Student: The target is a bacterial cyclophilin-like fold protein: MKRAIFIAIILAFSNLYGSNDMKIYVKANNNTVVFKLNNSTASKELYSQLPLKIKVENYSTNEKIFYPPNKLSTSNTPLANAKNGTLAYYAPWGNVVMFYKDFGTGSGLFELGSVESGKEDIPNLFGTIEITKD

The starting minibinder is: MIKEEDKLLTLEEVKEFIEEEFKKRGIKISVVVEEDTLLIKVYKGNKSIEFQLLSENKTITKKQAKPLVEYLYEEIQ

Computed backbone of the complex, before any changes:
């Protein structure tokens, strides 16, 4: 019970906890930003629409946004408490948000996931982006 | 020439737009403007929902305001 075998079992469960198979790769201008999606309804619906080649827009001073072709259902989707690197969905407008500064909470703002790599490059996404599963 | 939908609205103008749209639909609403925020409460029967619209520039376009009305309308159903 106290053996290395038990420790190995814990590490295997830790790998399971960190194994979210849904990652999205956002590519533009020699930059790649990788987001790890949570297991929400909205995240699964975004994932099912990939690949996308789509315009990215600025909103305010802290957001890069895009509009998936189909709106996401937010059932079983947590409200966001957005920070630098949060991926979110703003249901009233139907856009995905890539935050590159801390924001917090807002009505109609749902969390899809968070940046895994390339956080510093989020503000440098512009024009047409490609969003893929790998 | 600026299209009607692309005109910037102040938060007070957004409030008036939302109030008029819900009045047309016979749905009771409360909208309060506080600094950079609209505080919206929509009522139907025993239901109510609350929605906080943050606008860092204190302006949004009519194109942005219209989908919010439709969203709140669907949410209170």
């Amino acid at each position: 019970m106290k053996r290395a075998i038990f420790i190995a079992i814990i590490l295997a469960f830790s790998n399971l906890y960190g194994s979210n198979d849904m990652k999205i790769y956002v590519k533009a201008n020699n930059n790649t930003v990788v987001f790890k999606l949570n297991n929400s309804t909205a995240s699964k619906e975004l994932y099912s629409q990939l690949p996308l080649k789509i315009k990215v827009e600025n909103y305010s001073t802290n957001e890069k946004i895009f509009y998936p072709p189909n709106k996401l259902s937010t059932s079983n989707t947590p409200l966001a408490n957005a920070k630098n690197g949060t991926l979110a969905y703003y249901a009233p407008w139907g856009n995905v948000v890539m935050f590159y500064k801390d924001f917090g909470t807002g009505s109609g703002l749902f969390e899809l996931g968070s940046v895994e790599s390339g956080k510093e490059d989020i503000p440098n996404l512009f024009g047409t982006i490609e969003i893929t599963k790998d | 020439m600026i299209k009607e939908e692309d005109k910037l609205l102040t938060l007070e103008e957004v409030k008036e737009f939302i109030e008029e749209e819900f009045k047309k639909r016979g749905i009771k609403i409360s909208v309060v403007v506080e600094e950079d925020t609209l505080l919206i409460k929509v009522y139907k029967g025993n239901k109510s929902i609350e929605f906080q619209l943050l606008s860092e520039n204190k302006t949004i376009t009519k194109k942005q305001a219209k989908p919010l009305v439709e969203y709140l309308y669907e949410e209170i159903q």

All structures and binding outcomes here are computed, not measured.

What does Leu54Tyr do? The binder's Leu54, on strand 4, only grazes the target's Phe103 and Thr105.

Tutor: It is predicted to be tolerated, with no real gain. The ring rests against Phe103, but that apparently adds little, so Leu54 stays.

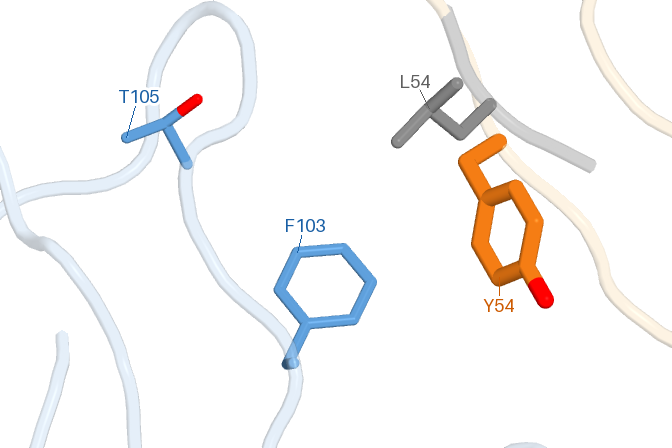
Leu54Tyr near target Phe103 and Thr105, with the old side chain gray, the new one orange and target residues blue. In every panel, a dashed line is a polar contact in that particular model; the text goes by what most predictions agree on, which may be fewer bonds.

Student: And Tyr71Leu? Tyr71, on helix 2, lies against the target's Ala91 and Pro92.

Tutor: This is predicted to destabilize the complex severely. No reliable binding position emerges. Aromatic rings stack well on proline, and leucine probably cannot replace that flat face.

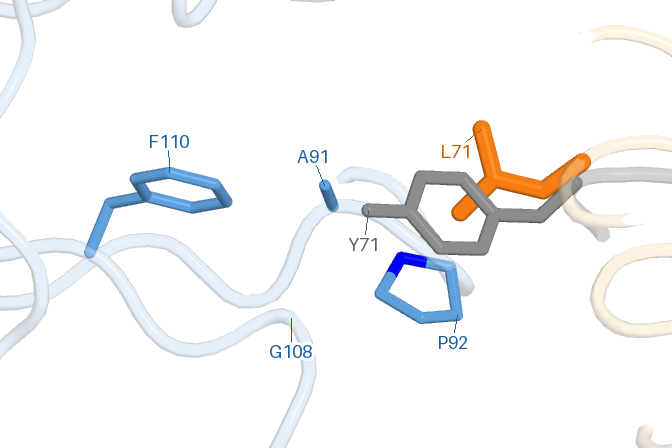
Tyr71Leu laid onto the earlier design's pose, near target Ala91 and Pro92.

Student: What about Glu56Pro + Tyr71Trp? Glu56, in a loop, brushes the target's Phe103, and Tyr71 covers Ala91 and Pro92.

Tutor: The pair is expected to hurt. The binder's placement becomes uncertain, and either substitution could be responsible.

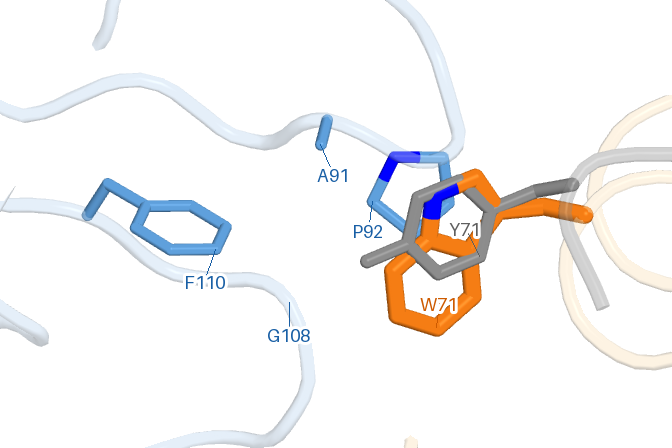
Tyr71Trp near target Ala91 and Pro92.

Student: Phe51Ile + Gln64Leu? Phe51, on strand 4, contacts the target's Pro92 and Ser107. Gln64, on helix 2, leans on target Trp93 and makes a backbone hydrogen bond to it.

Tutor: The modelled interaction gets weaker. Both old sets of contacts survive and Ile51 reaches target Tyr90, but the binder shifts and its Gln52 loses a backbone hydrogen bond to Ser107. New contacts elsewhere apparently do not compensate.

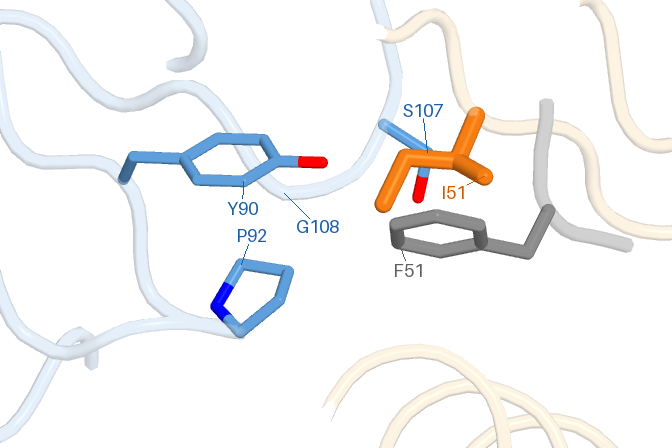
Phe51Ile near target Tyr90, Pro92 and Ser107.

Student: Glu56Leu + Pro67Thr? Glu56 skims the target's Phe103, and Pro67, on helix 2, skims its Pro92 and Trp93.

Tutor: Together they are predicted to impair binding. The binder has no dependable placement, so contacts cannot explain why.

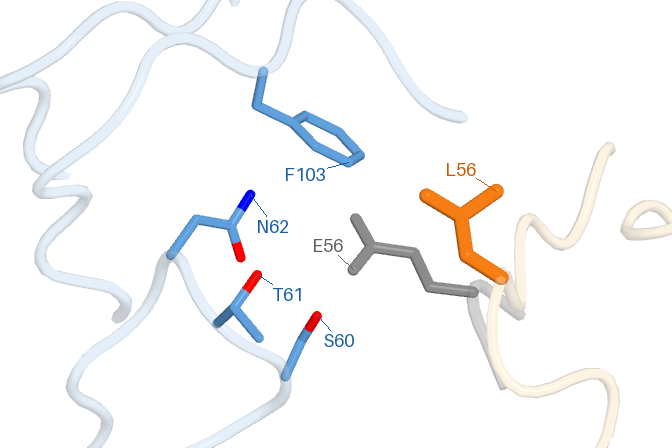
Glu56Leu laid onto the earlier design's pose, near target Ser60 and Phe103.

Student: What does Tyr71Trp do alone, where tyrosine meets the target's Ala91 and Pro92?

Tutor: Predicted binding is about unchanged, and tyrosine stays. Tryptophan covers the same residues, so another broad ring seems acceptable. That points to Glu56Pro, or the combination, in the earlier pair.

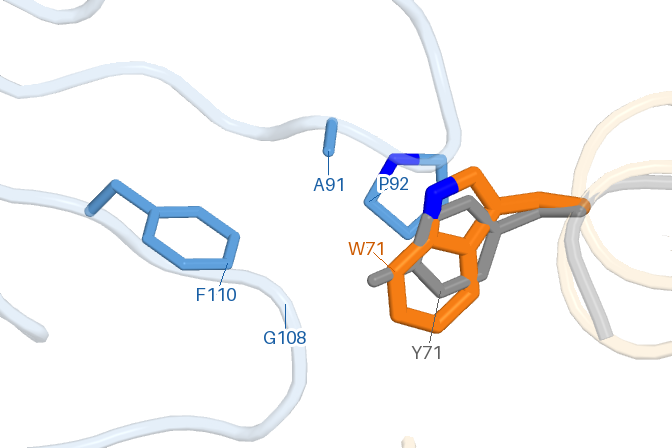
Tyr71Trp near target Ala91, Pro92 and Gly108.

Student: And Glu56Tyr, replacing that faint contact with target Phe103?

Tutor: It is predicted to be tolerated, no more. The ring settles against the target's Tyr59 and Ser60 without evident benefit, so Glu56 remains.

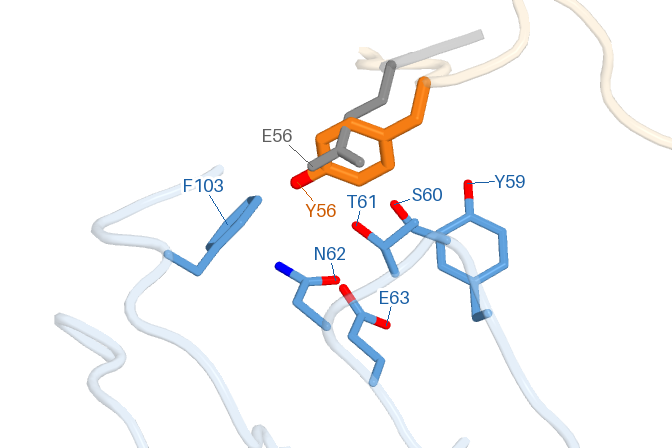
Glu56Tyr near target Tyr59, Ser60 and Phe103.

Student: Glu50Ile? Glu50, on strand 4, has no lasting contact with the target.

Tutor: It is predicted to be very damaging, and no trustworthy pose remains. Contacts do not explain this; perhaps the glutamate supports the binder's own structure.

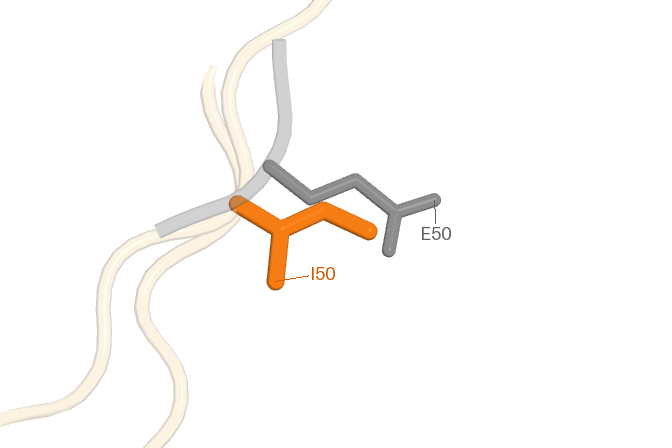
Glu50Ile, with no target residue close enough to draw.

Student: Glu56Arg + Tyr71Phe? Glu56 is at the fringe of target Phe103, and Tyr71 sits on Ala91 and Pro92.

Tutor: This is predicted to destabilize the complex. The pose is uncertain, and the charge reversal cannot be separated from the lost hydroxyl.

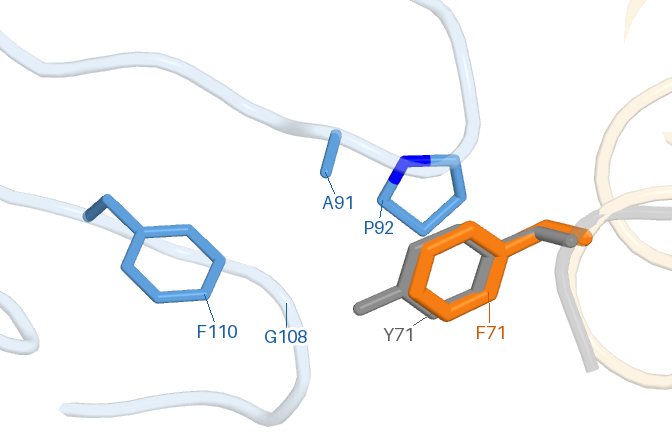
Tyr71Phe near target Ala91 and Pro92.

Student: Phe51Tyr + Leu54Lys? Phe51 presses on the target's Pro92 and Ser107, while Leu54 grazes Phe103 and Thr105.

Tutor: The modelled interaction gets much weaker, with no convincing placement. The added hydroxyl might crowd the interface, but neither substitution can be singled out.

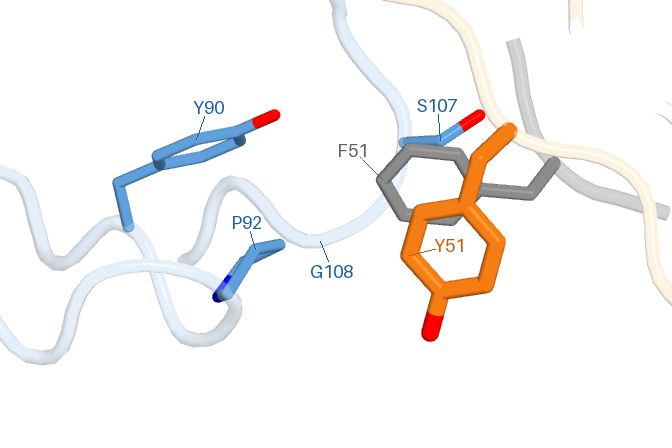
Phe51Tyr near target Pro92 and Ser107.

Student: Gln64Arg? Gln64 has its packing and backbone hydrogen bond with the target's Trp93.

Tutor: It is predicted to improve binding, and this becomes the best design so far. Arginine keeps both contacts, adding a salt bridge to target Glu57 and a hydrogen bond to target Tyr67. Its length and charge probably let it lie along Trp93 and reach polar partners beyond. The binder's Glu56 also gains a hydrogen bond to the backbone of target Ser60.

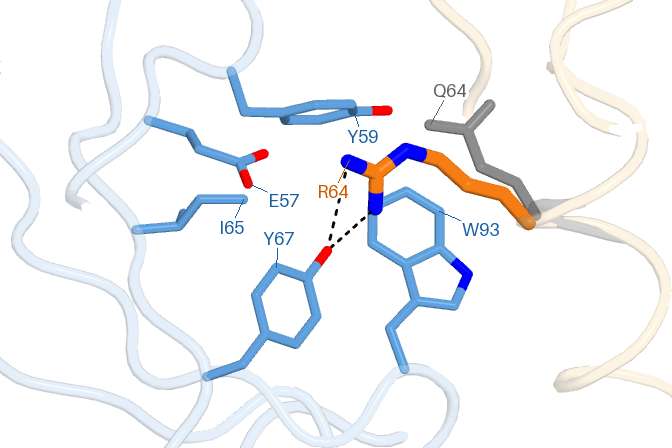
Gln64Arg near target Glu57, Tyr67 and Trp93.

Student: From there, Phe51Asn + Arg64Val? Phe51 now touches the target's Tyr90, Pro92 and Ser107, and Arg64 engages Glu57, Tyr67 and Trp93.

Tutor: The pair is expected to hurt. The binder shifts, and Asn51 hydrogen-bonds to Tyr90 and the Ser107 backbone. Valine retains only the Trp93 contacts. Losing arginine's polar partners is a plausible cause, though not an isolated one.

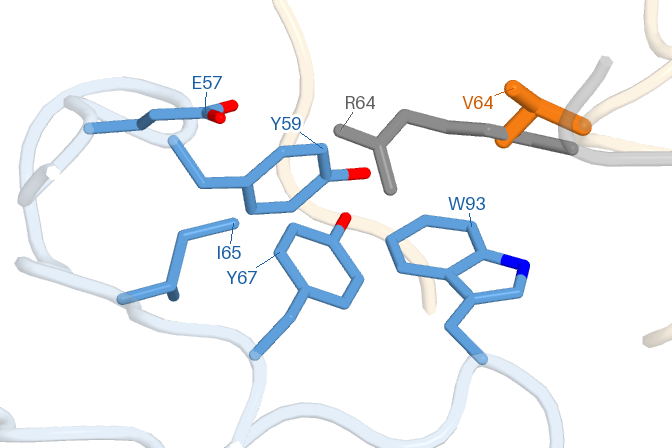
Arg64Val near target Glu57, Tyr67 and Trp93.

Student: Phe51Ser + Ser55Thr? Phe51 has those same three partners, and Ser55, in the loop, has no steady one.

Tutor: This is predicted to be advantageous, and both join Arg64 in the best design so far. Ser51 hydrogen-bonds to the backbone of target Ser107, while Thr55 just brushes target Tyr59. The binder shifts: its Glu50 pairs backbone to backbone with Ser107, and its Gln52 trades Ser107 for Phe103. A small polar residue at 51 may let the strand approach, as asparagine also seemed to, but the credit cannot be divided.

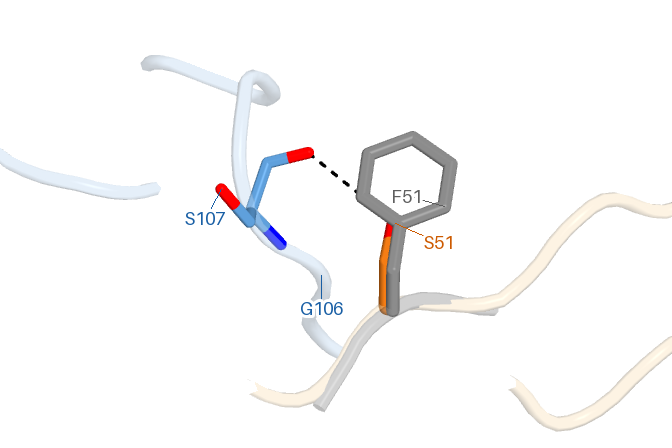
Phe51Ser near target Gly106 and Ser107, with the old binder laid onto the new pose.

Student: Glu75Arg? Glu75, on helix 2, makes only glancing contact with target Ser107.

Tutor: It is predicted to impair binding sharply. Arginine also just grazes Ser107, and the binder's Gln52 loses its hydrogen bond to the backbone of target Phe103. The charge reversal may unsettle the binder, but contacts explain little of so large an effect.

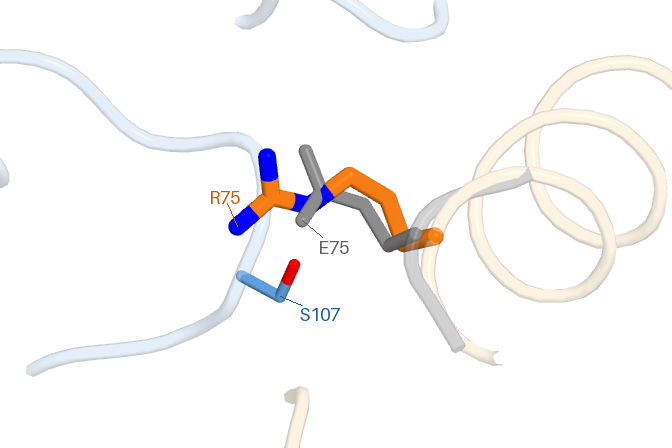
Glu75Arg near target Ser107.

Student: What about Leu54Lys alone? Leu54 now makes a backbone hydrogen bond to the target's Tyr59 and lies against Ser60 and Asn62.

Tutor: The modelled interaction gets much stronger, and Lys54 enters the best design so far. It keeps those contacts and adds target Phe103, while the binder's Thr55 and Glu56 gain hydrogen bonds to Ser60. A flexible chain with a charged tip probably suits this partly polar patch and lets the loop settle. Its earlier appearance involved Tyr51 and a different background.

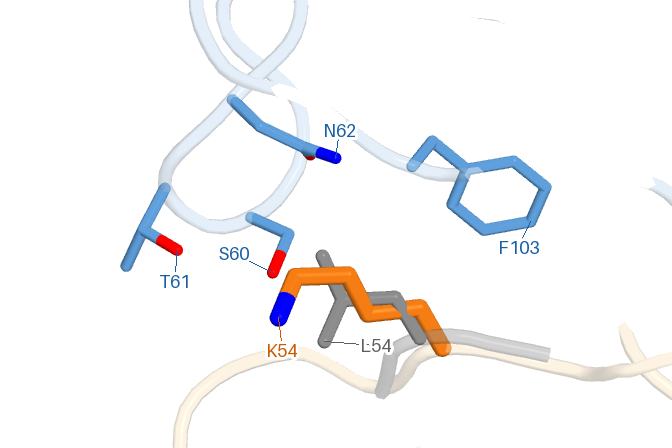
Leu54Lys near target Ser60, Asn62 and Phe103.

Student: Glu75Asp? Glu75 now hydrogen-bonds to target Ser107.

Tutor: It is predicted to be tolerated, without gain, so Glu75 stays. Aspartate keeps the bond, suggesting that the acidic group matters more than its reach.

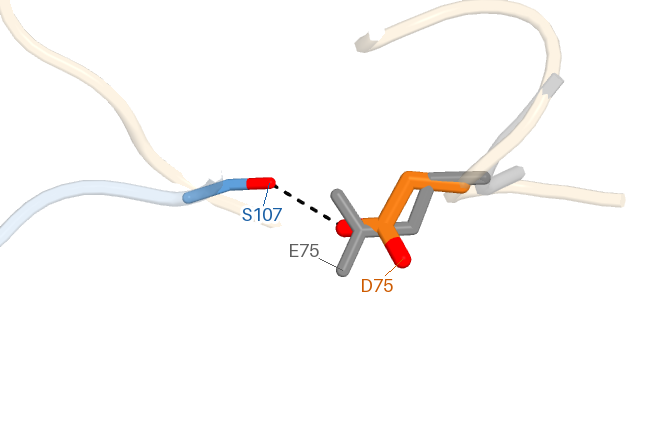
Glu75Asp near target Ser107.

Student: Lys54Phe? Lys54 contacts the target's Tyr59, Ser60, Asn62 and Phe103.

Tutor: That is predicted to be highly damaging. Phenylalanine keeps the same partners, but Thr55 and Glu56 lose their hydrogen bonds to target Ser60. Leucine lacked those bonds too, so lysine's value probably lies in how it positions the loop.

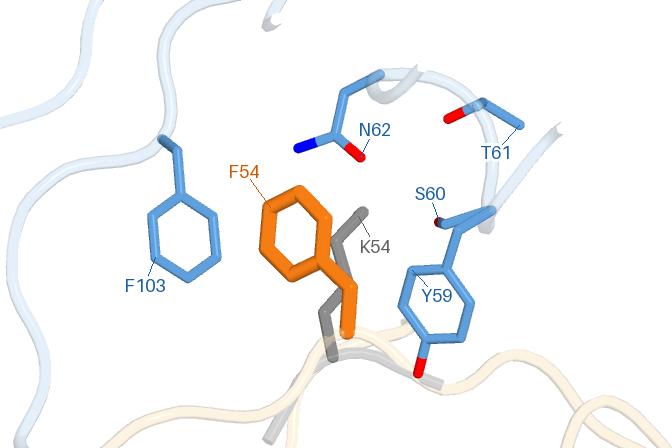
Lys54Phe near target Tyr59, Ser60, Asn62 and Phe103.

Student: Leu68Phe? Leu68, on helix 2, rests on target Pro92.

Tutor: Predicted binding hardly changes, and leucine stays. The ring only skims the target's Tyr90 and Pro92. New packing elsewhere on target Trp93 may offset the loss of Glu50's backbone bond to Ser107.

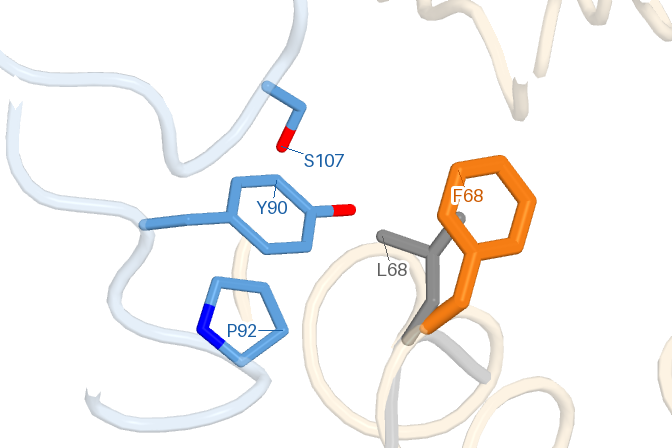
Leu68Phe near target Tyr90 and Pro92.

Student: Glu56Pro alone? Glu56 lies against the target's Tyr59 and Ser60 and hydrogen-bonds to the Ser60 backbone.

Tutor: It is expected to hurt badly. Proline touches both residues but loses that bond, and the bonds from Thr55 to Ser60 and from Ser51 to Ser107 go too. Its rigid ring probably distorts the loop, consistent with the earlier proline pair.

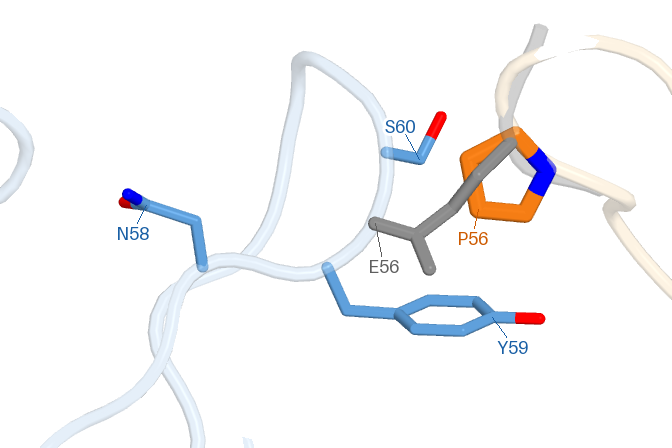
Glu56Pro near target Tyr59 and Ser60.

Student: Which design is best overall, and what does this target want?

Tutor: The best carries Phe51Ser + Leu54Lys + Ser55Thr + Gln64Arg. It is predicted to bind far better than the start, with a confidently modelled interface: MIKEEDKLLTLEEVKEFIEEEFKKRGIKISVVVEEDTLLIKVYKGNKSIESQLKTENKTITKKRAKPLVEYLYEEIQ

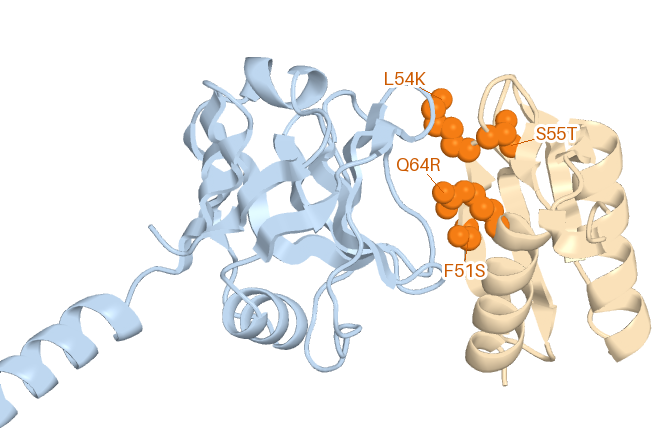
The final complex, with the target pale blue, the binder pale orange and the side chains that differ from the start as orange spheres.

The predictions favor a strand and loop that hydrogen-bond along the target. Binder Glu50, a small polar Ser51 and Gln52 follow the target's stretch from Phe103 to Ser107. Lys54, Thr55 and Glu56 meet its Tyr59 and Ser60, though serine at 51 and threonine at 55 are supported only as a pair.

On helix 2, they favor arginine at 64, lying on target Trp93 and bonding to Tyr67; its salt bridge to Glu57 does not persist in the final model. Pro67, a hydrophobic residue at 68 and tyrosine or tryptophan at 71 cover the target's Ala91 to Trp93, while an acidic residue at 75 bonds to Ser107.

They disfavor isoleucine at 50, phenylalanine in place of Lys54, proline at 56, leucine at 71 and arginine at 75. Extra aromatic bulk at 54, 56 or 68 brings no predicted gain.